# Minibinder substitutions against a Teleopsis dalmanni TBP-related factor-like protein

A tyrosine near the end of a helix marked the binding site on the TBP-related factor-like protein of Teleopsis dalmanni. Other aromatic side chains surrounded it, and an arginine-bearing loop followed. All structures and binding outcomes here were predicted by computation, and none was measured.

Target sequence: MSVLNMAEEILANMEVKNISATFNLGMEVDLFYIYCRTRNSEYSPRDFPGLRMRMRIPVSCALIFKSGKVNVVGTKNEADARLASHKYTKLLQKIGLNVVFKDYKLNNIVATIDVHFPIELEELNRRHMQFTSYEPEVFASLSYRLPNMVFNIFASGKLVVTGAKSRDAIKDAFEYIYKALVALK

Starting 65-residue minibinder: MSKDLYRRMLKEFFKLHDKGFDWLEIKEKLYKKFGKEIANNEKMPINDDDDLLPPKEGFRKFFKQ

Backbone model:
Amino acid sequence: MSVLNMAEEILANMEVKNISATFNLGMEVDLFYIYCRTRNSEYSPRDFPGLRMRMRIPVSCALIFKSGKVNVVGTKNEADARLASHKYTKLLQKIGLNVVFKDYKLNNIVATIDVHFPIELEELNRRHMQFTSYEPEVFASLSYRLPNMVFNIFASGKLVVTGAKSRDAIKDAFEYIYKALVALK
Amino acid sequence: MSKDLYRRMLKEFFKLHDKGFDWLEIKEKLYKKFGKEIANNEKMPINDDDDLLPPKEGFRKFFKQ
């Protein structure tokens, strides 16, 4: 089986841990008004300028700001991130706000990958030091930095990907990194 | 929400924060004090749909982290 075919099998078992998305309500909003009309919100303006709101289905958290900007986090797939974002918008409409759903953007995917073999982190750092940071006295993982995402690589063969905007971007980046990891075996 | 109700609730909200109550206690106290006035306003329903509420323990842990 080719290196590329093995990479595809490994990626089939990738676990998405969190998706971050943003959207706009199309107007400024009164956070105290929202707080008073919803049971599922927290607002502590002395500590944080935004209002936090949660729902169970999909499990998610929205951070709503006075400007009308909303960050939605905590979902584990793209459909749920969009669905949660729509449901927060509909909830705000239900309590009397003339808000809309606009400028939806998926910003960040956090995922885990297991290559199922140990990684020689010192050797990886030496061979790829233009991309890597490895300070084992501070962090157990090696950071492998690409223009659009970061792989945190553990000696166990577990990887944590952050900053990706799509699954296809993760696939392209991992196919590159996996070749480097196999070369260390 | 009428301007008068809004002002009275906002004053109480900051008073409770200044006393150090957590956000859930503040919400409960505001609803206890003002709940009937809120409920009588046609444009200001309190949403209590169960699928929009977080799990009880998970909700508190997340906001405290």

The binder's first two helices met the target's F32–R46 stretch, while a long binder loop reached toward target R54–I57 and the helix carrying K87 and L91. Each mutant was built from and compared with the incumbent, the best design so far. Substitutions always refer to the binder.

## K27Q/I38V/N47M/F59L

With K27Q/I38V/N47M/F59L in place, predicted affinity was lower, and the starting design stayed. Binder K27, in helix 2, had hydrogen-bonded to the backbone of target Y35, T38 and S41, whereas the other replaced residues only grazed the target. The mutant could not be placed reliably. Losing the lysine was a plausible cause, though it was not isolated.

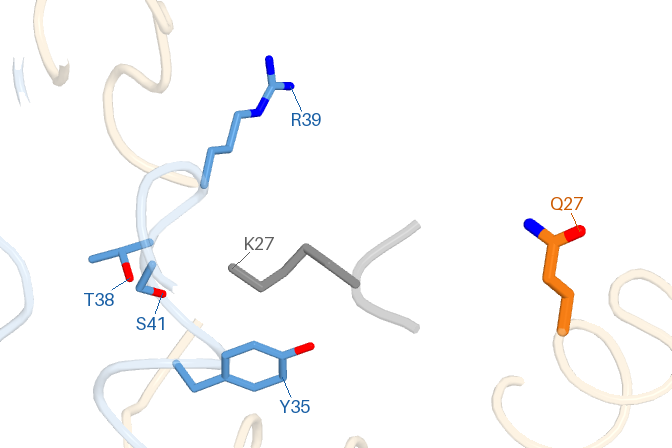
K27Q near target Y35, T38, R39 and S41, laid onto the earlier pose, with the old side chain gray, the new one orange and target residues blue. In every panel, a dashed line is a polar contact in that particular model; the discussion ignores those that don't recur across predictions.

## N47I/D50P

N47I/D50P helped predicted binding, and both substitutions were kept. In the binder's loop, N47 had made only glancing contact. I47 packed against target K94 and I95 and formed backbone-to-backbone hydrogen bonds with R37 and R39, while P50 remained peripheral. A hydrophobic side chain may have seated the loop better, offsetting helix 3's lost packing on target R54.

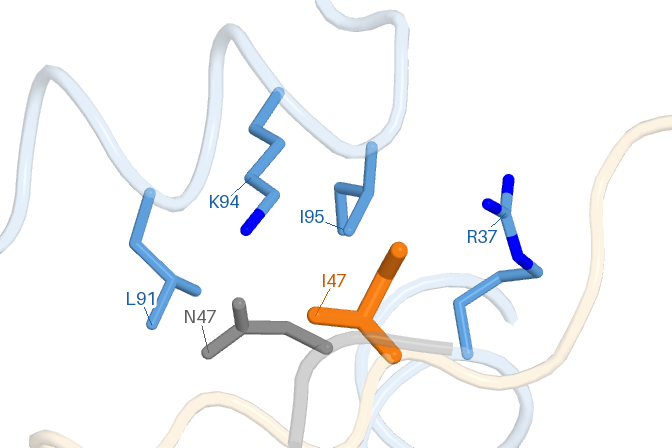
N47I beside target R37, L91, K94 and I95.

## Y6H/P54D

Against the incumbent, Y6H/P54D likely lost on binding and was dropped. In helix 1, H6 retained the hydrogen bond to target D30 and contact with F32, but no longer covered Y33. Binder D54 lacked the proline's backbone bond to target R54, and the loop lost its bonds to R39. Neither substitution could be blamed individually.

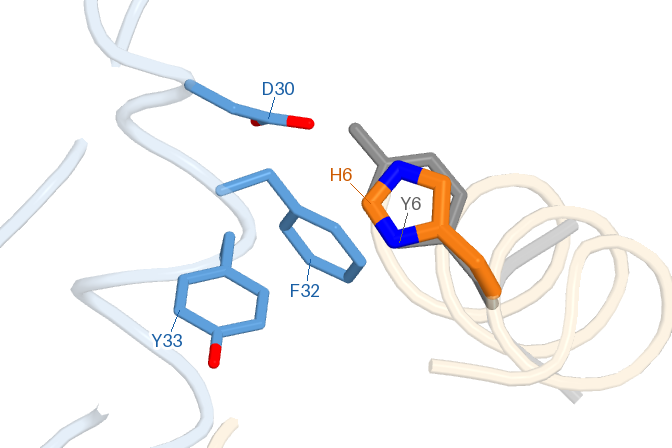
Y6H beside target D30, F32 and Y33.

## L10Q/F14Y/I38M/L53Y

Once L10Q/F14Y/I38M/L53Y was introduced, computed affinity rose, making this the incumbent. Binder Q10 and Y14 still rested on target F32 and P45, respectively, and M38 brushed C36 and R37. Binder Y53 exchanged the leucine's packing and backbone pairing along the target's R54 strand for a backbone bond to R56. New loop contacts with target R37 may have contributed, but no single cause stood out.

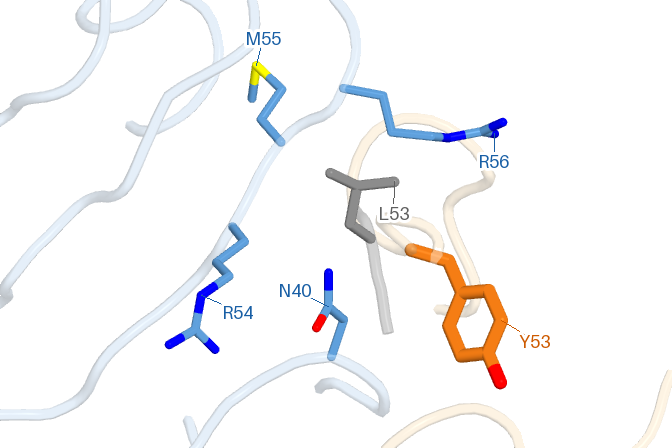
L53Y beside target N40, R54, M55 and R56.

## Y53E/K56Y

Y53E/K56Y was roughly binding-neutral in the prediction and was not adopted. Binder E53 bonded through its backbone to target N40 and R54 and lay against R54 and R56, without forming a salt bridge. Binder position 56 made no lasting contact either way. Losses elsewhere in the loop, at target R37 and R56, may have cancelled the gains.

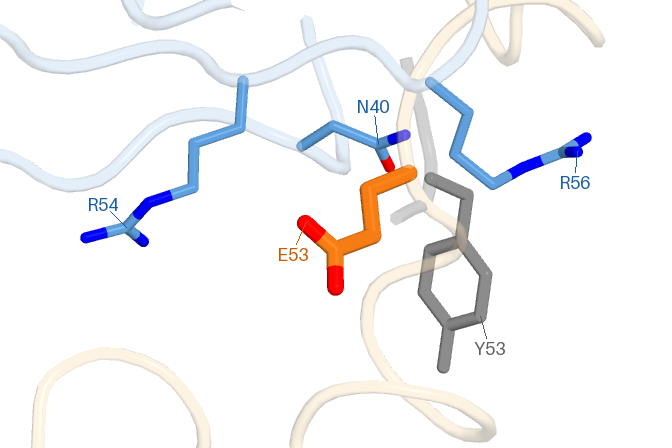
Y53E beside target N40, R54 and R56.

## F13E/K27R

F13E/K27R likely lost to the incumbent on binding by a wide margin and was rejected. Binder F13, in helix 1, had nestled among target F32, Y35, Y43 and P45, a hydrophobic setting ill-suited to a carboxylate. Arginine preserved the charge at binder position 27, but its broader tip might not fit the same backbone oxygens. With no dependable model of the complex, either explanation remained possible.

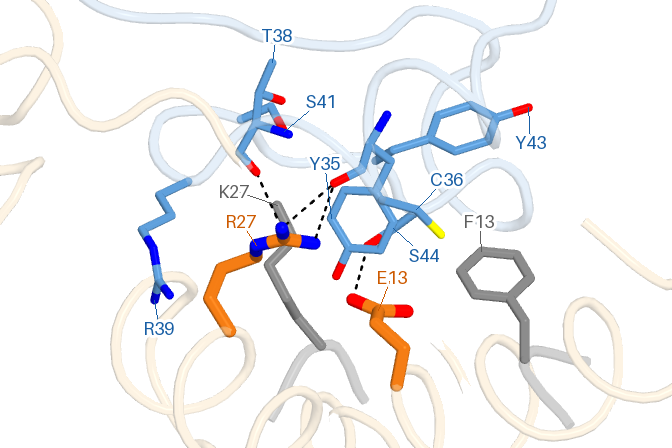
K27R and F13E with target Y35, C36, T38, R39, S41, Y43 and S44.

## P54D/R60E

With P54D/R60E in the sequence, predicted affinity was higher, and both were carried forward. Binder D54 only skimmed target R56, and position 60 in helix 3 had no stable contact before or after, so the contacts did not explain the gain. Added negative charge may have suited this arginine-rich surface, although P54D had also been part of the unsuccessful Y6H/P54D.

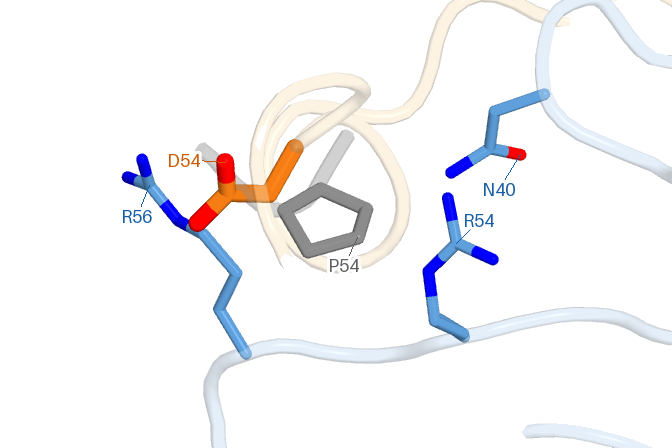
P54D near target N40, R54 and R56.

## I26V/K27A

I26V/K27A greatly hindered predicted binding and was discarded. No trustworthy bound arrangement emerged. Binder I26 had scarcely reached target Y35, while K27 had packed on Y35 and R39 and bonded to the backbone where the target's helix ends. Exposed carbonyls at a helix end welcome a positive amine, so truncating the lysine was the likelier cause.

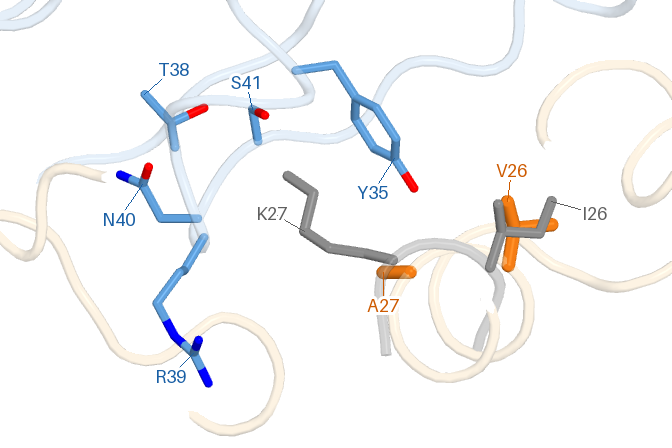
K27A and I26V with target Y35, T38, R39, N40 and S41.

## F13I/F62W

Against the incumbent, F13I/F62W likely lost heavily on binding and was not kept. The binder's placement became uncertain. Isoleucine was still hydrophobic but lacked the flat ring that binder F13 had set among the target's aromatics, suggesting that shape mattered. Binder F62 had packed on target R54 and V59, so the bulkier tryptophan could also have interfered.

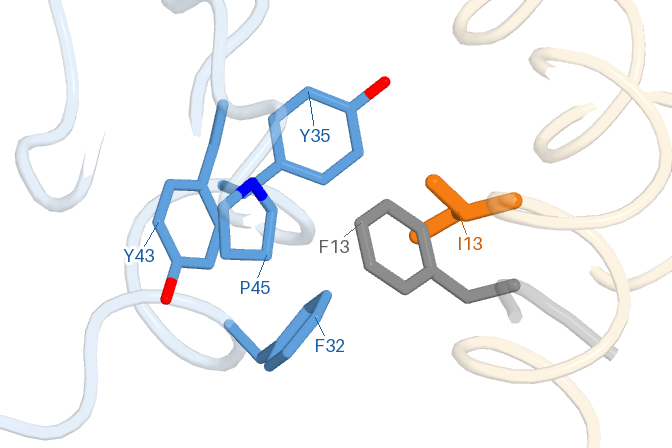
F13I among target F32, Y35, Y43 and P45.

## F13Y/D48E

Once F13Y/D48E was present, modelled affinity was lower, and the incumbent stood. Binder Y13 still packed on target F32, Y35 and P45, but a hydrogen bond to the Y43 backbone replaced packing on that residue. Binder position 48 had no persistent contact in either form. The new bond may not have repaid the cost of accommodating a hydroxyl.

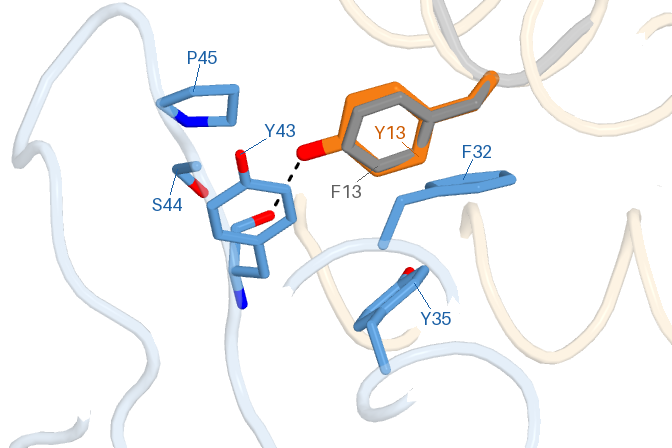
F13Y among target F32, Y35, Y43, S44 and P45.

## K27F/K43H

K27F/K43H severely hindered predicted binding and was set aside, with no reliable pose to inspect. A phenyl ring could not supply the side-chain hydrogen bonds of binder K27. Binder K43 had bonded to target R37 through its backbone, which histidine could in principle also do, pointing again toward position 27.

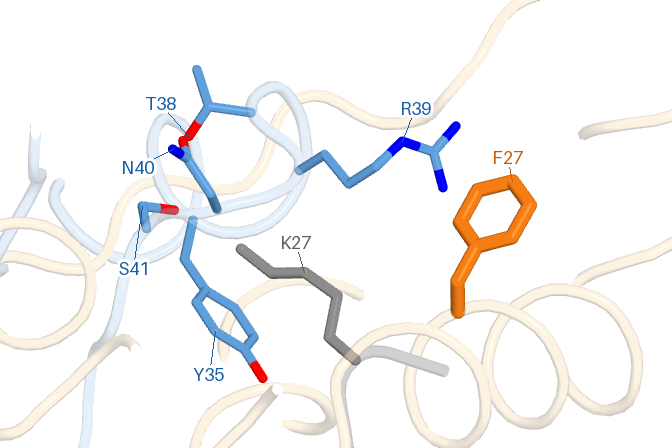
K27F, laid onto the earlier pose, near target Y35, T38, R39, N40 and S41.

## F13H/D18A/P45L/I47N

F13H/D18A/P45L/I47N likely fell far behind the incumbent on binding and was dropped. Histidine put a smaller, polar ring in place of binder F13, and alanine could not keep D18's salt bridge to target R46. Binder P45 and I47 had both bonded to target R37 through their backbones, with I47 also packing on I95. The complex was too uncertain to separate these possible costs.

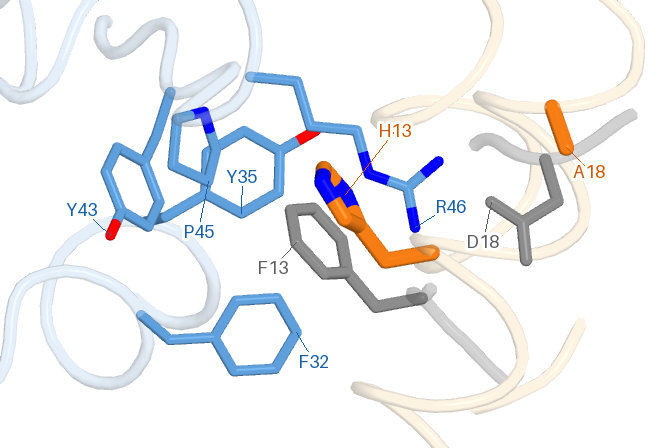
F13H and D18A with target F32, Y35, Y43, P45 and R46.

## M9F/P55R

With M9F/P55R in place, predicted affinity was much lower, and neither was retained. Binder M9 had fitted against target F32 and C36, where a rigid ring may have been too bulky. Binder P55 had no consistent contact, but arginine could have loosened the loop or repelled the basic surface. The model settled on no convincing pose.

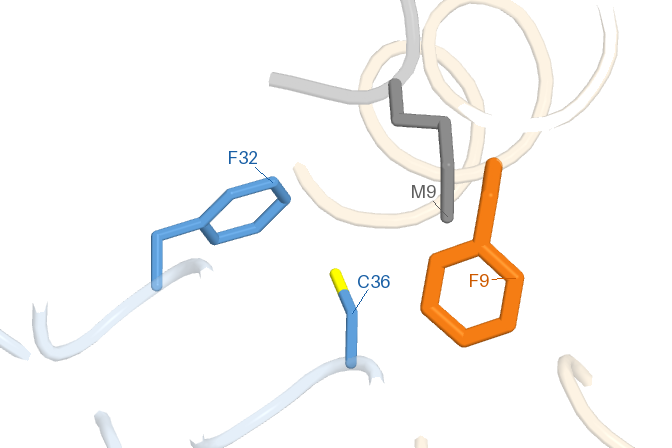
M9F beside target F32 and C36.

## Y31G/I47Q

Y31G/I47Q hindered computed binding and was rejected. Binder Y31, in helix 2, had hydrogen-bonded to the backbone of target C36 and T38 and packed on R39. Glycine lost all of this and is also a poor helix former. Binder Q47 kept the backbone pairing with target R37 and packed on L91, K94 and I95, making the missing tyrosine the stronger suspect.

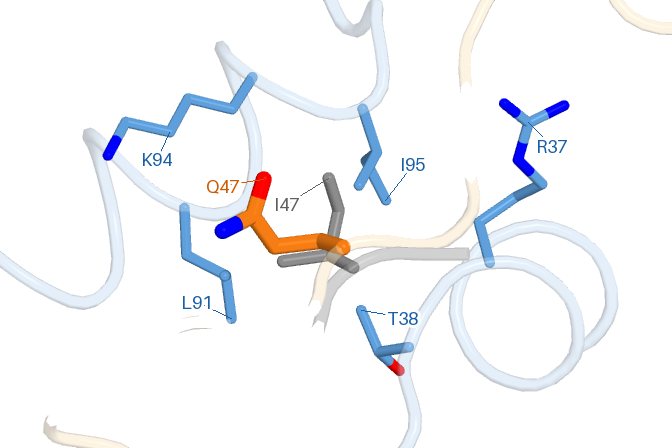
I47Q beside target R37, T38, L91, K94 and I95.

## Y6H/H17L/I26A/I46L

Against the incumbent, Y6H/H17L/I26A/I46L likely won on binding and replaced it. Binder L17 packed on target P45 where histidine had touched S44, and L46 turned a marginal contact into packing on target T38 and R39. Binder H6 kept only the hydrogen bond to target D30, and A26 remained peripheral. Binder W23 and L30 gained packing on target Y35 and F32, respectively, suggesting a collectively closer hydrophobic fit.

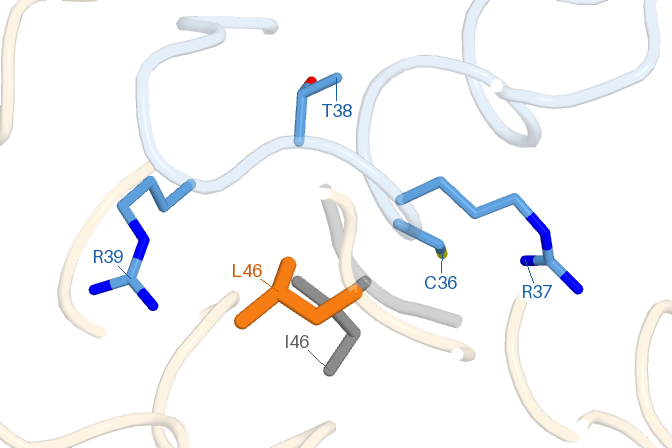
I46L beside target C36, R37, T38 and R39.

## Y31K/L52M

Once Y31K/L52M was introduced, predicted affinity dropped sharply, so the incumbent remained. Binder K31 lost the tyrosine's packing and hydrogen bond at target C36, which binder M9 also stopped touching. In the loop, M52 preserved packing on target N40, M55 and L91 and added M53, but lost the backbone bond to R56. The larger disruption appeared to be at position 31.

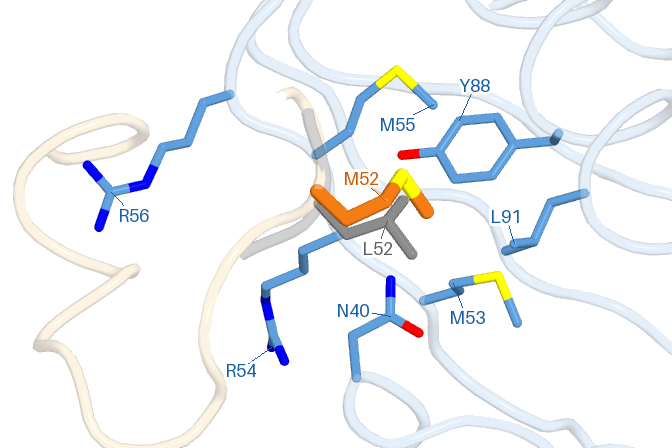
L52M among target N40, M53, R54, M55, R56, Y88 and L91.

## Q10E/Y14F/Y31F/K56Y

Q10E/Y14F/Y31F/K56Y strongly hindered predicted binding and was discarded. Binder E10 brought a negative charge close to target D30, and F31 packed on target C36 but lacked the hydroxyl to bond with its backbone. Binder F14 maintained packing on target P45 and R46, while Y56 lost only a faint contact with R39. Repulsion and the missing hydroxyl were both plausible causes.

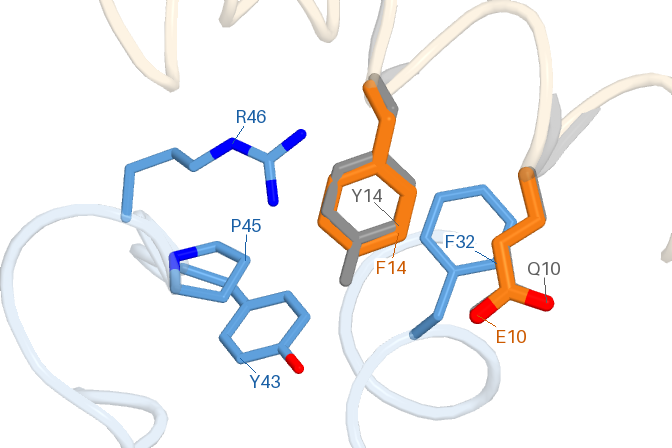
Y14F and Q10E with target F32, Y43, P45 and R46.

## D18E/D49M/Y53W/D54E

Against the incumbent, D18E/D49M/Y53W/D54E likely lost badly on binding and was not adopted. Binder D18, D49 and D54 had formed salt bridges with target R46, K94 and R39, respectively, and all were lost. The glutamates kept the charge but apparently not the geometry. Packing by binder M49 on target L91 and by W53 on R54 and R56 did not seem to compensate.

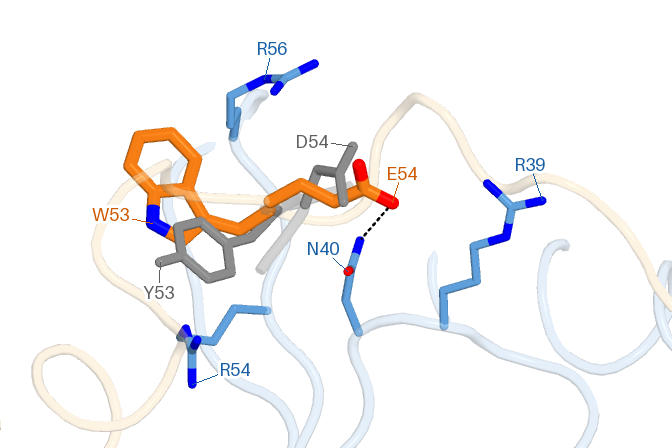
Y53W and D54E with target R39, N40, R54 and R56.

## The overall best design

The best design was the Y6H/H17L/I26A/I46L mutant, which also carried N47I/D50P, L10Q/F14Y/I38M/L53Y and P54D/R60E. It was predicted to bind far better than the starting design, with a confidently modelled interface.

Final sequence: MSKDLHRRMQKEFYKLLDKGFDWLEAKEKLYKKFGKEMANNEKMPLIDDPDLYDPKEGFEKFFKQ

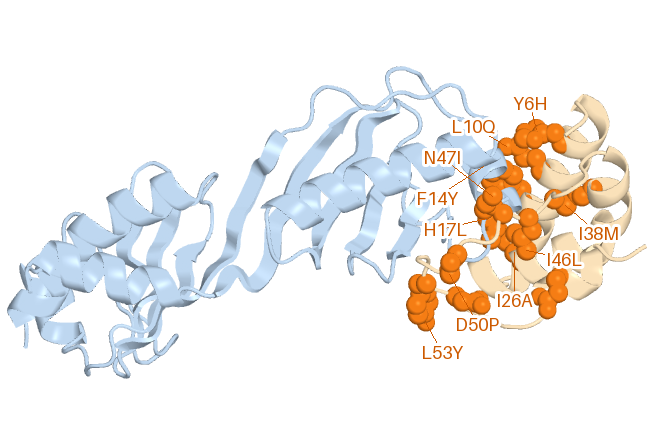
The final complex, with the target pale blue, the binder pale orange and side chains that differ from the start as orange spheres.

## What the predictions favored at this site

The predictions favored phenylalanine at binder position 13, among target F32, Y35, Y43 and P45, and lysine at 27, bonding to the target backbone from Y35 to S41. They also favored tyrosine at 31, with its hydroxyl reaching the backbone of target C36. Every mutant that altered one of these fared worse, even with conservative replacements, although each carried other substitutions too.

Around this core, the preferred design used flexible M9 against target F32 and C36, L17 on P45 and W23 on Y35. In the binder's loop, hydrophobic L46, I47 and L52 covered target T38, I95 and M55, respectively. Binder aspartates 18, 49, 51 and 54 paired with target R46, K94, K87 and R39, in that order.

The predictions argued against an acid at binder position 10 near target D30, and against lengthening or removing the bridging aspartates. They also cautioned against extra bulk at position 9. Binder positions 6, 10, 14, 26 and 53 allowed more variation.